# Side-chain replacements in a minibinder against a C-type lysozyme inhibitor domain

A surface of strands and loops poses a mixed chemical problem: a binder must cover its nonpolar patches while compensating every charge and backbone group it strips of water. Here the target is a C-type lysozyme inhibitor domain-containing protein from Desulfuromonadales, and the binder is an 82-residue helical miniprotein. All structures and effects on binding are computed, not measured.

Target sequence: MKTWQIFAAVLLSATLSVGNAQADTRGVKRFACIEMRWLVPDGSETVSIEFVQRGESFARLTISPQERFRQFNFSTDAILAEGRMRLHLDKEQNKGILNLDSLSYRCYGPAEQAFSGPLMEFDLPVKP

Starting binder: SEQDFIGEVLYFASDIVYKALKLIKSGELKSPEAIKEYVYREVREYLREEQGLTDEQIEEMLRKIEKFLESNLEYLIKVLNQ

Here is the predicted structure of the unmutated complex.
């Protein structure tokens, strides 16, 4: 009961934050026991991604216009996360689009799960 | 989206697997049947109480995540037998 109320409040706050064009772009996506948390500071074209298990970071990576493809293979005692990310810059729409070209992951048991598709997008900074 | 909701359910189910591991180590879960009963009960309760699903919707969701649940139950039973 109380957990649902807290969860709803967090979701409302995140929605309002997305409405602010000059704020940092933040978000989270969950893949079983794995949370991917991203941050794009206001005015930046670099995406920082944190891989989290039960509230503790176990890996980090960045992806930027200078290095638009990132392959990763992170593990803990219980999990494996392996895949490729690609940052696409859409200059016509003024958007950066971060795509998981592939993700293969496992939590505790032997069954492998897969995902591919867009992870998030953000506004590119206006250049002088 | 449906993928995002399934992801949330899998995230919760992963936490239940972790809690089950601790209960196995403490001796509170002592059989494959008790482990399966614990995991399914906790996931069903979450879907009903926290997500508001009907019994039909719960069973549909359990079918969608069946491979994940069965894989983790096999792992938990392996840990039990160590």
């Amino acid at each position: 009961m109380k957990t649902w109320q807290i969860f709803a409040a967090v979701l409302l706050s995140a929605t309002l934050s997305v409405g602010n064009a000059q704020a940092d772009t933040r978000g989270v996506k969950r893949f079983a026991c794995i949370e991917m948390r991203w941050l794009v500071p206001d005015g930046s074209e670099t995406v920082s991604i944190e891989f989290v298990q039960r509230g503790e970071s176990f890996a980090r990576l960045t992806i930027s216009p200078q290095e638009r493809f990132r392959q990763f293979n992170f593990s803990t005692d219980a999990i494996l996360a392996e895949g490729r990310m690609r940052l696409h810059l859409d200059k016509e729409q003024n958007k950066g689009i971060l795509n998981l070209d592939s993700l293969s992951y496992r939590c505790y048991g032997p069954a492998e799960q897969a995902f591919s598709g867009p992870l998030m997008e953000f506004d590119l900074p206006v250049k002088p | 989206s449906e993928q995002d909701f399934i992801g949330e359910v899998l995230y919760f189910a992963s936490d239940i697997v972790y809690k089950a591991l601790k209960l196995i180590k403490s001796g509170e879960l002592k059989s494959p049947e008790a482990i399966k009963e614990y995991v399914y009960r906790e996931v069903r309760e979450y879907l009903r109480e926290e997500q508001g699903l009907t019994d039909e919707q719960i069973e549909e969701m359990l079918r969608k995540i069946e491979k994940f649940l069965e894989s983790n139950l096999e792992y938990l039973i392996k840990v039990l037998n160590q």

Each candidate is compared with the reference, the best design so far. The first reference is the starting binder, which has no reliably predicted position on the target.

## Binder helices 1 and 2

In the event of E8V, Y11R and Q51L together, affinity for the target will probably decrease. Neither this candidate nor the reference docks convincingly, so no contacts explain the difference.

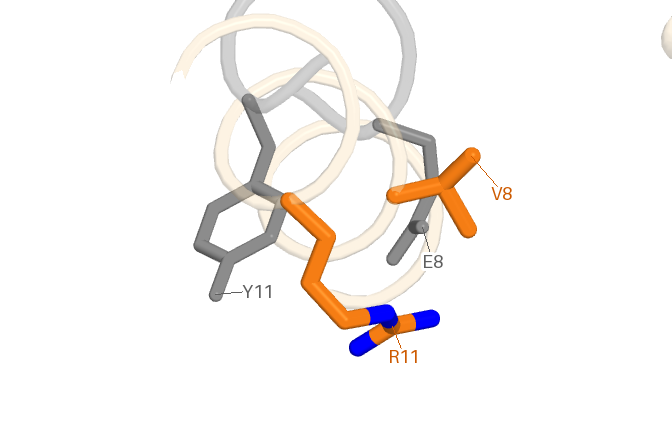
Y11R and E8V, with old side chains in gray and new ones in orange; target residues, blue in these close-ups, are too distant to appear here. Each close-up shows one of several predicted models, with close polar atoms joined by dashes; the discussion ignores those that don't recur across predictions.

It would seem that E8Y, D15L, Y18M and E50I leave predicted affinity lower. Three acids give way to uncharged side chains, but placement remains uncertain and the cause is unresolved.

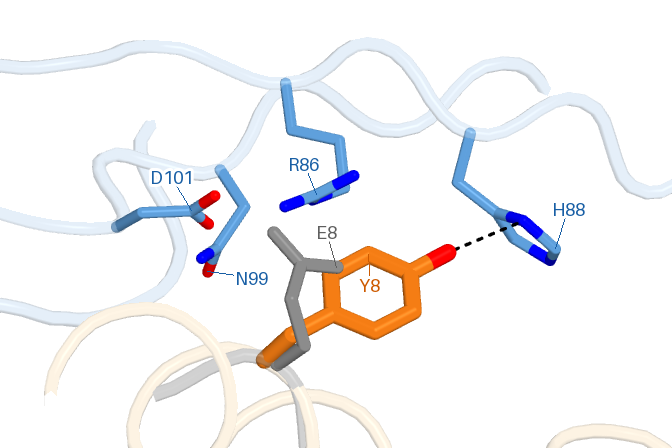
E8Y with target Arg86, His88, Asn99 and Asp101, the old binder laid onto the new pose.

With D15E, L21G and Q51E in place, the target is predicted to be engaged better than by the reference. A defined complex appears, in which Glu15 on helix 1 forms a salt bridge with target Arg54, while Gly21 and Glu51 make no lasting contact. The longer acid plausibly helps, though the three replacements are not separated here. This candidate becomes the reference.

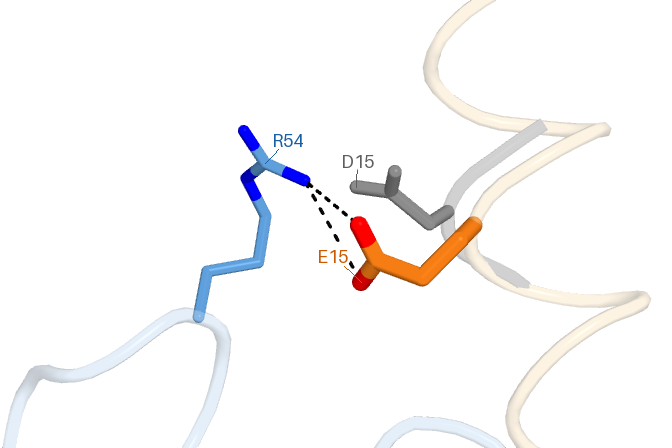
D15E with target Arg54.

Reverting one of them, E15D, is computed to be strongly unfavorable. The bridge to target Arg54 disappears along with any dependable docking. Aspartate keeps the charge but is one methylene shorter, which suggests that reach matters in this arrangement.

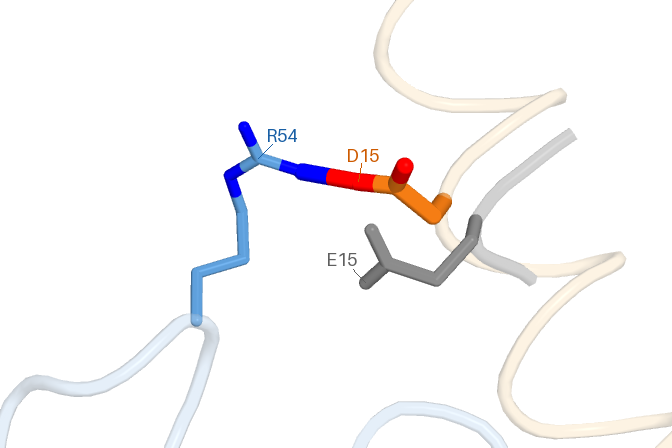
E15D with target Arg54.

## The contact faces of helices 1 and 3

In the event of Y11A, affinity will probably fall sharply. Tyr11 on helix 1 lies against target Arg30 and Glu35, whereas the alanine candidate has no settled placement. This reference appears to depend on the surface that the ring covers.

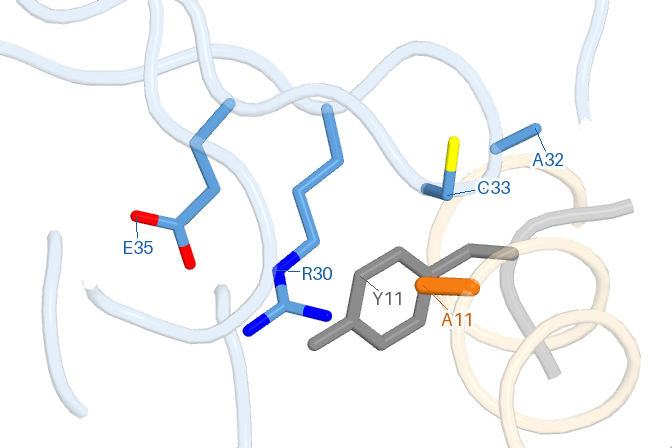
Y11A with target Arg30, Ala32, Cys33 and Glu35.

It would seem that S14A, Y18V, F68M and Y75F leave predicted affinity far lower. In the reference, Ser14 hydrogen-bonds to the backbone of target Cys33, and Tyr18 rests on target Arg54. From helix 3, Phe68 covers target Ala32 and Gln113, and Tyr75 meets target Tyr108. Docking becomes unreliable, and the loss cannot be assigned to any one hydroxyl or ring.

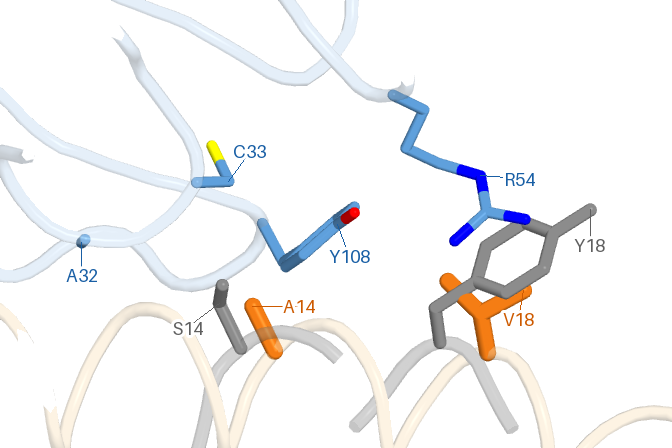
S14A and Y18V laid onto the earlier pose, with target Ala32, Cys33, Arg54 and Tyr108.

With L10M in place, modelled engagement is better than the reference's. Leu10 on helix 1 touches target Ala32; methionine keeps that contact and adds target Tyr105. Its longer, flexible chain presumably extends the nonpolar contact to the ring. Met10 is carried forward.

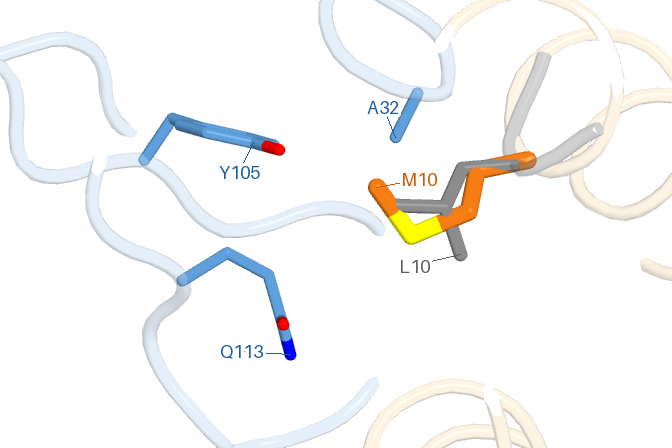
L10M with target Ala32, Tyr105 and Gln113.

The combination of S14K, S71G and E74Y is predicted to be strongly unfavorable. It removes two serines that hydrogen-bond to target backbone, Ser14 at Cys33 and Ser71 at Ala111, whereas Glu74 only grazes target Pro110. No trustworthy complex remains. Lysine may be too large for its site and glycine may loosen helix 3, but neither effect is isolated.

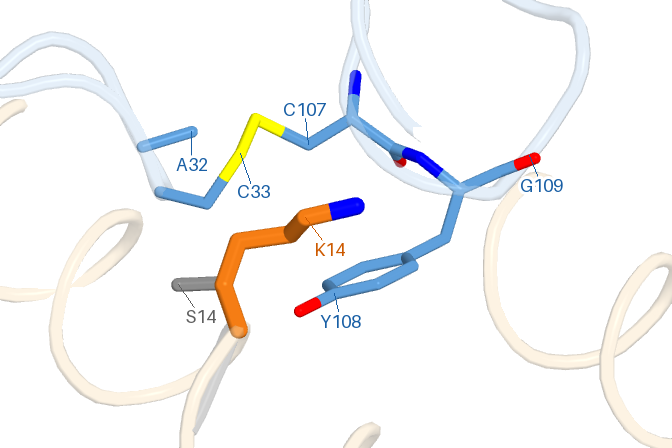
S14K laid onto the earlier pose, with target Ala32, Cys33, Cys107, Tyr108 and Gly109.

## Helix 1 along the target strand

In the event of G7N, M10L, Y11A and E15D together, affinity will probably increase. Gly7 only brushes target Arg30 and Ala32, whereas Asn7 lies against target Phe31. Leu10 retains target Ala32 but gives up Tyr105. Ala11 sheds the tyrosine's contacts with target Ala32, Cys33 and Glu35, yet stays against target Arg30 and hydrogen-bonds to it through the backbone.

The acid at position 15 changes partners, from target Arg54 to Arg30, which in turn loses its bridge to binder Glu8. Ser14 gains contact with target Ala32, including a hydrogen bond to its backbone. Y11A and E15D, each damaging alone, thus belong to an improved design, possibly because the smaller residues together let helix 1 settle closer to the strand. This candidate becomes the reference.

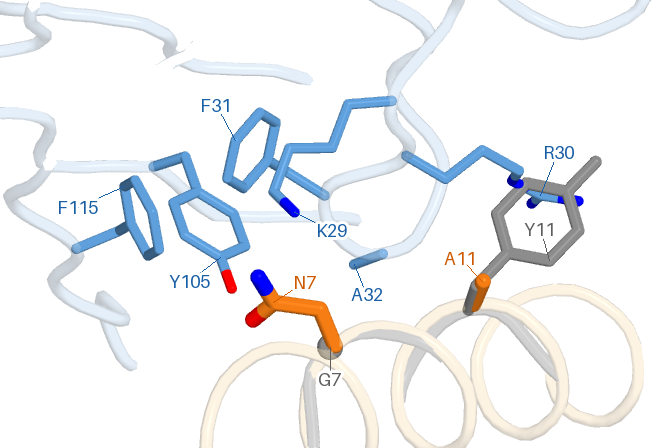
Y11A and G7N with target Lys29, Arg30, Phe31, Ala32, Tyr105 and Phe115, the old binder laid onto the new pose.

## The loop contacts and the flanks of helix 1

It would seem that Y75H leaves predicted affinity much lower. Tyr75 rests against target Tyr108, and with histidine the binder can no longer be placed with confidence. The smaller, more polar ring is likely a poorer partner for that aromatic side chain.

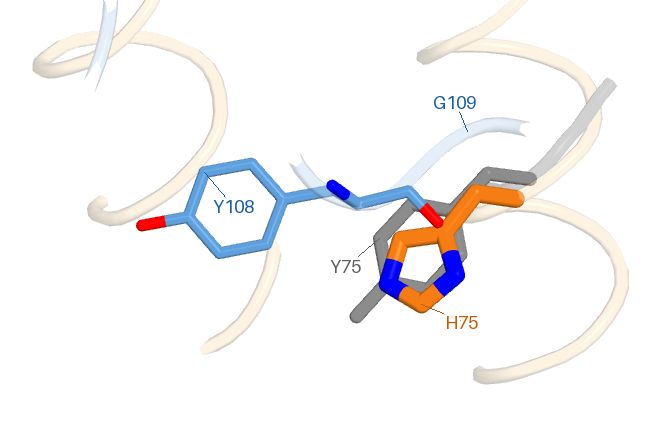
Y75H with target Tyr108 and Gly109.

With F12H in place, the target is predicted to be engaged far worse than by the reference. Docking becomes uncertain even though Phe12 on helix 1 has no persistent target contact. The contacts offer no explanation; a role in the binder's own fold is one possibility.

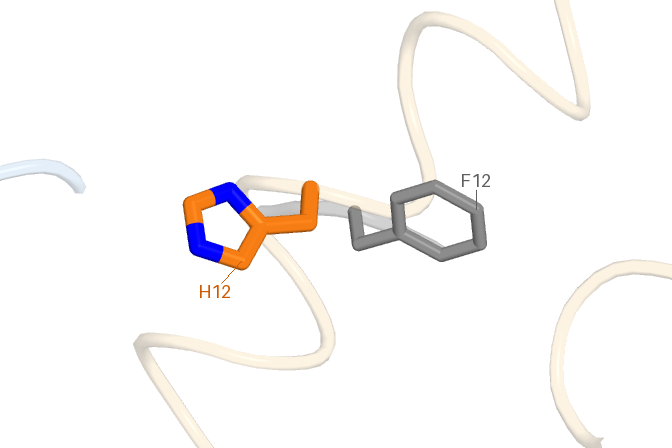
F12H laid onto the earlier pose, with no target residue near enough to draw.

The set F5I, A11R, D15Q and K67T is computed to be highly unfavorable. Phe5 makes no stable contact, but Ala11 and Asp15 both engage target Arg30, and Lys67 leans on target Ala111. The candidate lacks a credible binding position. Adding a bulky cation beside Arg30 while neutralizing its acidic partner is a plausible, unproven cause.

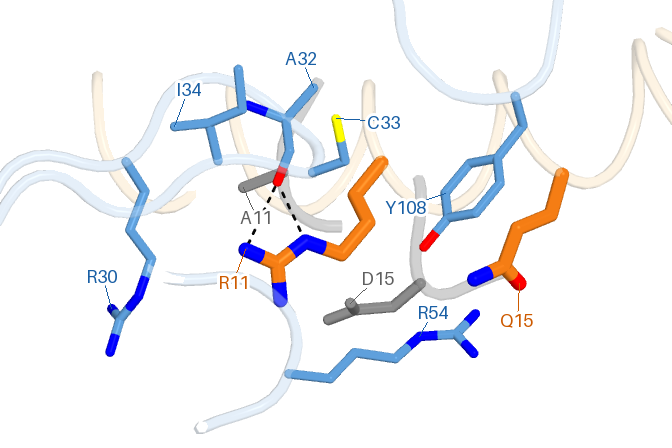
A11R and D15Q with target Arg30, Ala32, Cys33, Ile34, Arg54 and Tyr108.

In the event of E2A, E51M, S71N and N72E, affinity will probably drop steeply. Glu2 and Glu51 do not steadily touch the target. Ser71, however, hydrogen-bonds to the backbone of target Ala111, and Asn72 to that of target Cys107 and Gly109. The complex becomes ill-defined, perhaps because asparagine outgrows the serine site and glutamate cannot donate hydrogen bonds as Asn72 can.

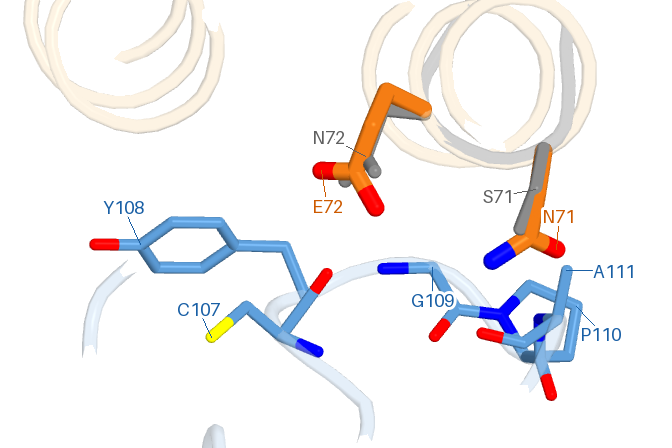
N72E and S71N laid onto the earlier pose, with target Cys107 through Ala111.

## Helix 1 from its tip to the target arginines

It would seem that S1N, A11Y, D15E and E51Q leave predicted affinity far lower. A defined complex survives, with positions 1 and 51 still making no steady contact. Tyr11 touches target Phe7, Arg30, Ala32 and Glu35 and hydrogen-bonds to Glu35, while Glu15 bridges to target Arg54 in place of Arg30.

In exchange, the backbone hydrogen bond from position 11 to target Arg30 is lost, Asn7 leaves target Phe31, and Ser14 loses target Ala32. The larger pair appears to hold helix 1 off the strand, so a longer list of side-chain contacts need not mean a better fit.

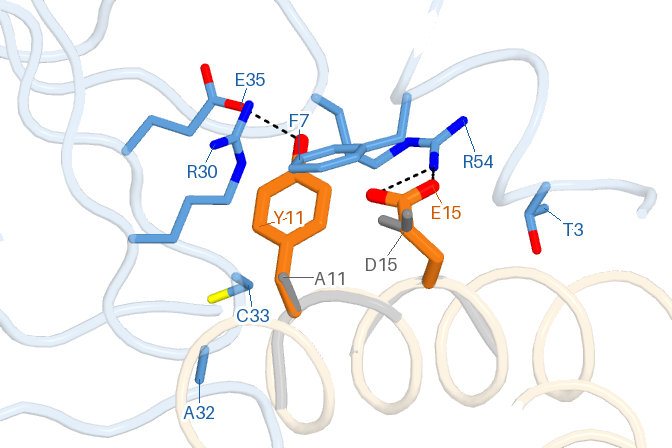
A11Y and D15E with target Phe7, Arg30, Ala32, Glu35 and Arg54, the old binder laid onto the new pose.

With S14E in place, modelled engagement is far worse than the reference's. Ser14 hydrogen-bonds to target Arg30 and to the backbone of target Ala32 and Cys33, nestling against both. Glutamate leaves no dependable docking. Despite the nearby arginine, this close-fitting site seems to need a small hydroxyl rather than a long acid.

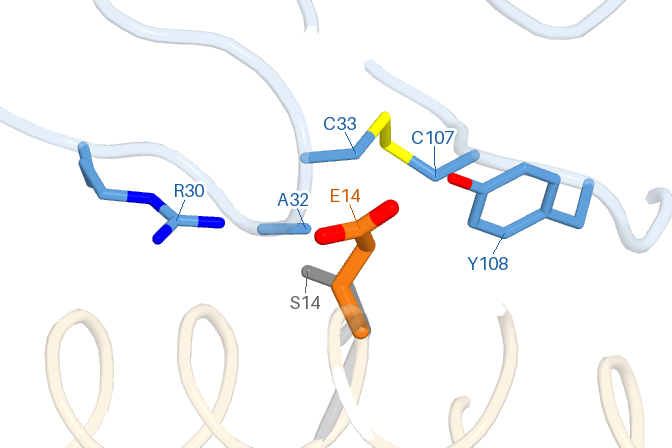
S14E laid onto the earlier pose, with target Arg30, Ala32, Cys33, Cys107 and Tyr108.

Q3Y is predicted to be strongly unfavorable. Gln3, near the start of helix 1, lies against target Phe115, and tyrosine leaves the binder's position unresolved. A neighboring ring evidently does not guarantee useful stacking, and the rigid side chain may simply not fit.

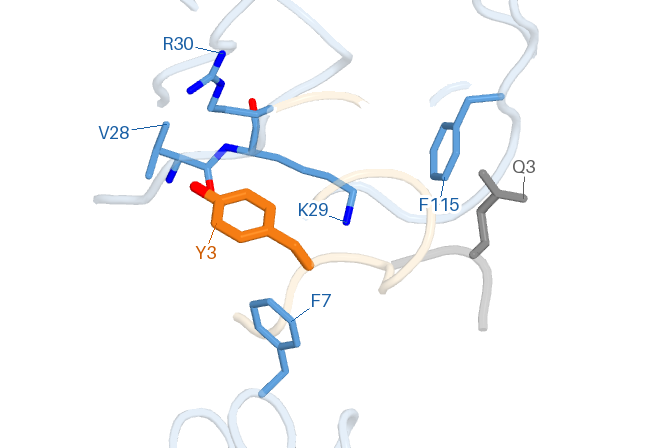
Q3Y laid onto the earlier pose, with target Phe7, Val28, Lys29, Arg30 and Phe115.

## The complete interface

The best design is the candidate made by G7N, M10L, Y11A and E15D. It differs from the start by G7N, Y11A, L21G and Q51E, and it is predicted to bind far better, through a confidently modelled interface.

Final binder: SEQDFINEVLAFASDIVYKAGKLIKSGELKSPEAIKEYVYREVREYLREEEGLTDEQIEEMLRKIEKFLESNLEYLIKVLNQ

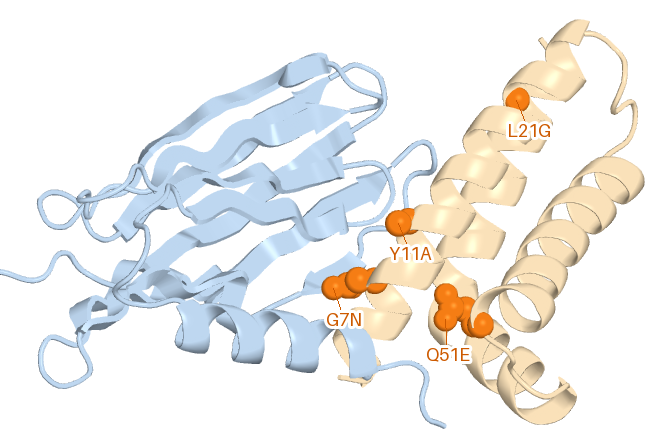
The final complex, with the target pale blue, the binder pale orange and side chains that differ from the start as orange spheres.

The predictions favor a helix 1 that lies close along target Lys29 to Cys33. Asn7 meets target Phe31, nonpolar Leu10 covers target Ala32, and a small Ser14 bonds to the backbone. Acids at positions 4 and 15 pair with target Lys29 and Arg30. Positions 11 and 15 are best chosen together: alanine with aspartate is preferred alongside Asn7, while the earlier arrangement relies on tyrosine with glutamate. Gln3, Val17 and Tyr18 border this face at target Phe115, Tyr108 and Arg54.

On helix 3, the predictions favor compact polar groups, Ser71 and Asn72, for the backbone of the target loop from Cys107 to Ala111. Around them, Lys67 meets target Ala111, Phe68 covers target Ala32 and Gln113, and Tyr75 lies on target Tyr108. Of these, only Tyr75 is tested alone.

The replacements most clearly disfavored are glutamate at 14, tyrosine at 3, and histidine at 75 or 12. The predictions also argue against shrinking position 11 or 15 alone in the tyrosine–glutamate arrangement, and against trading close backbone hydrogen bonds for bulkier side chains.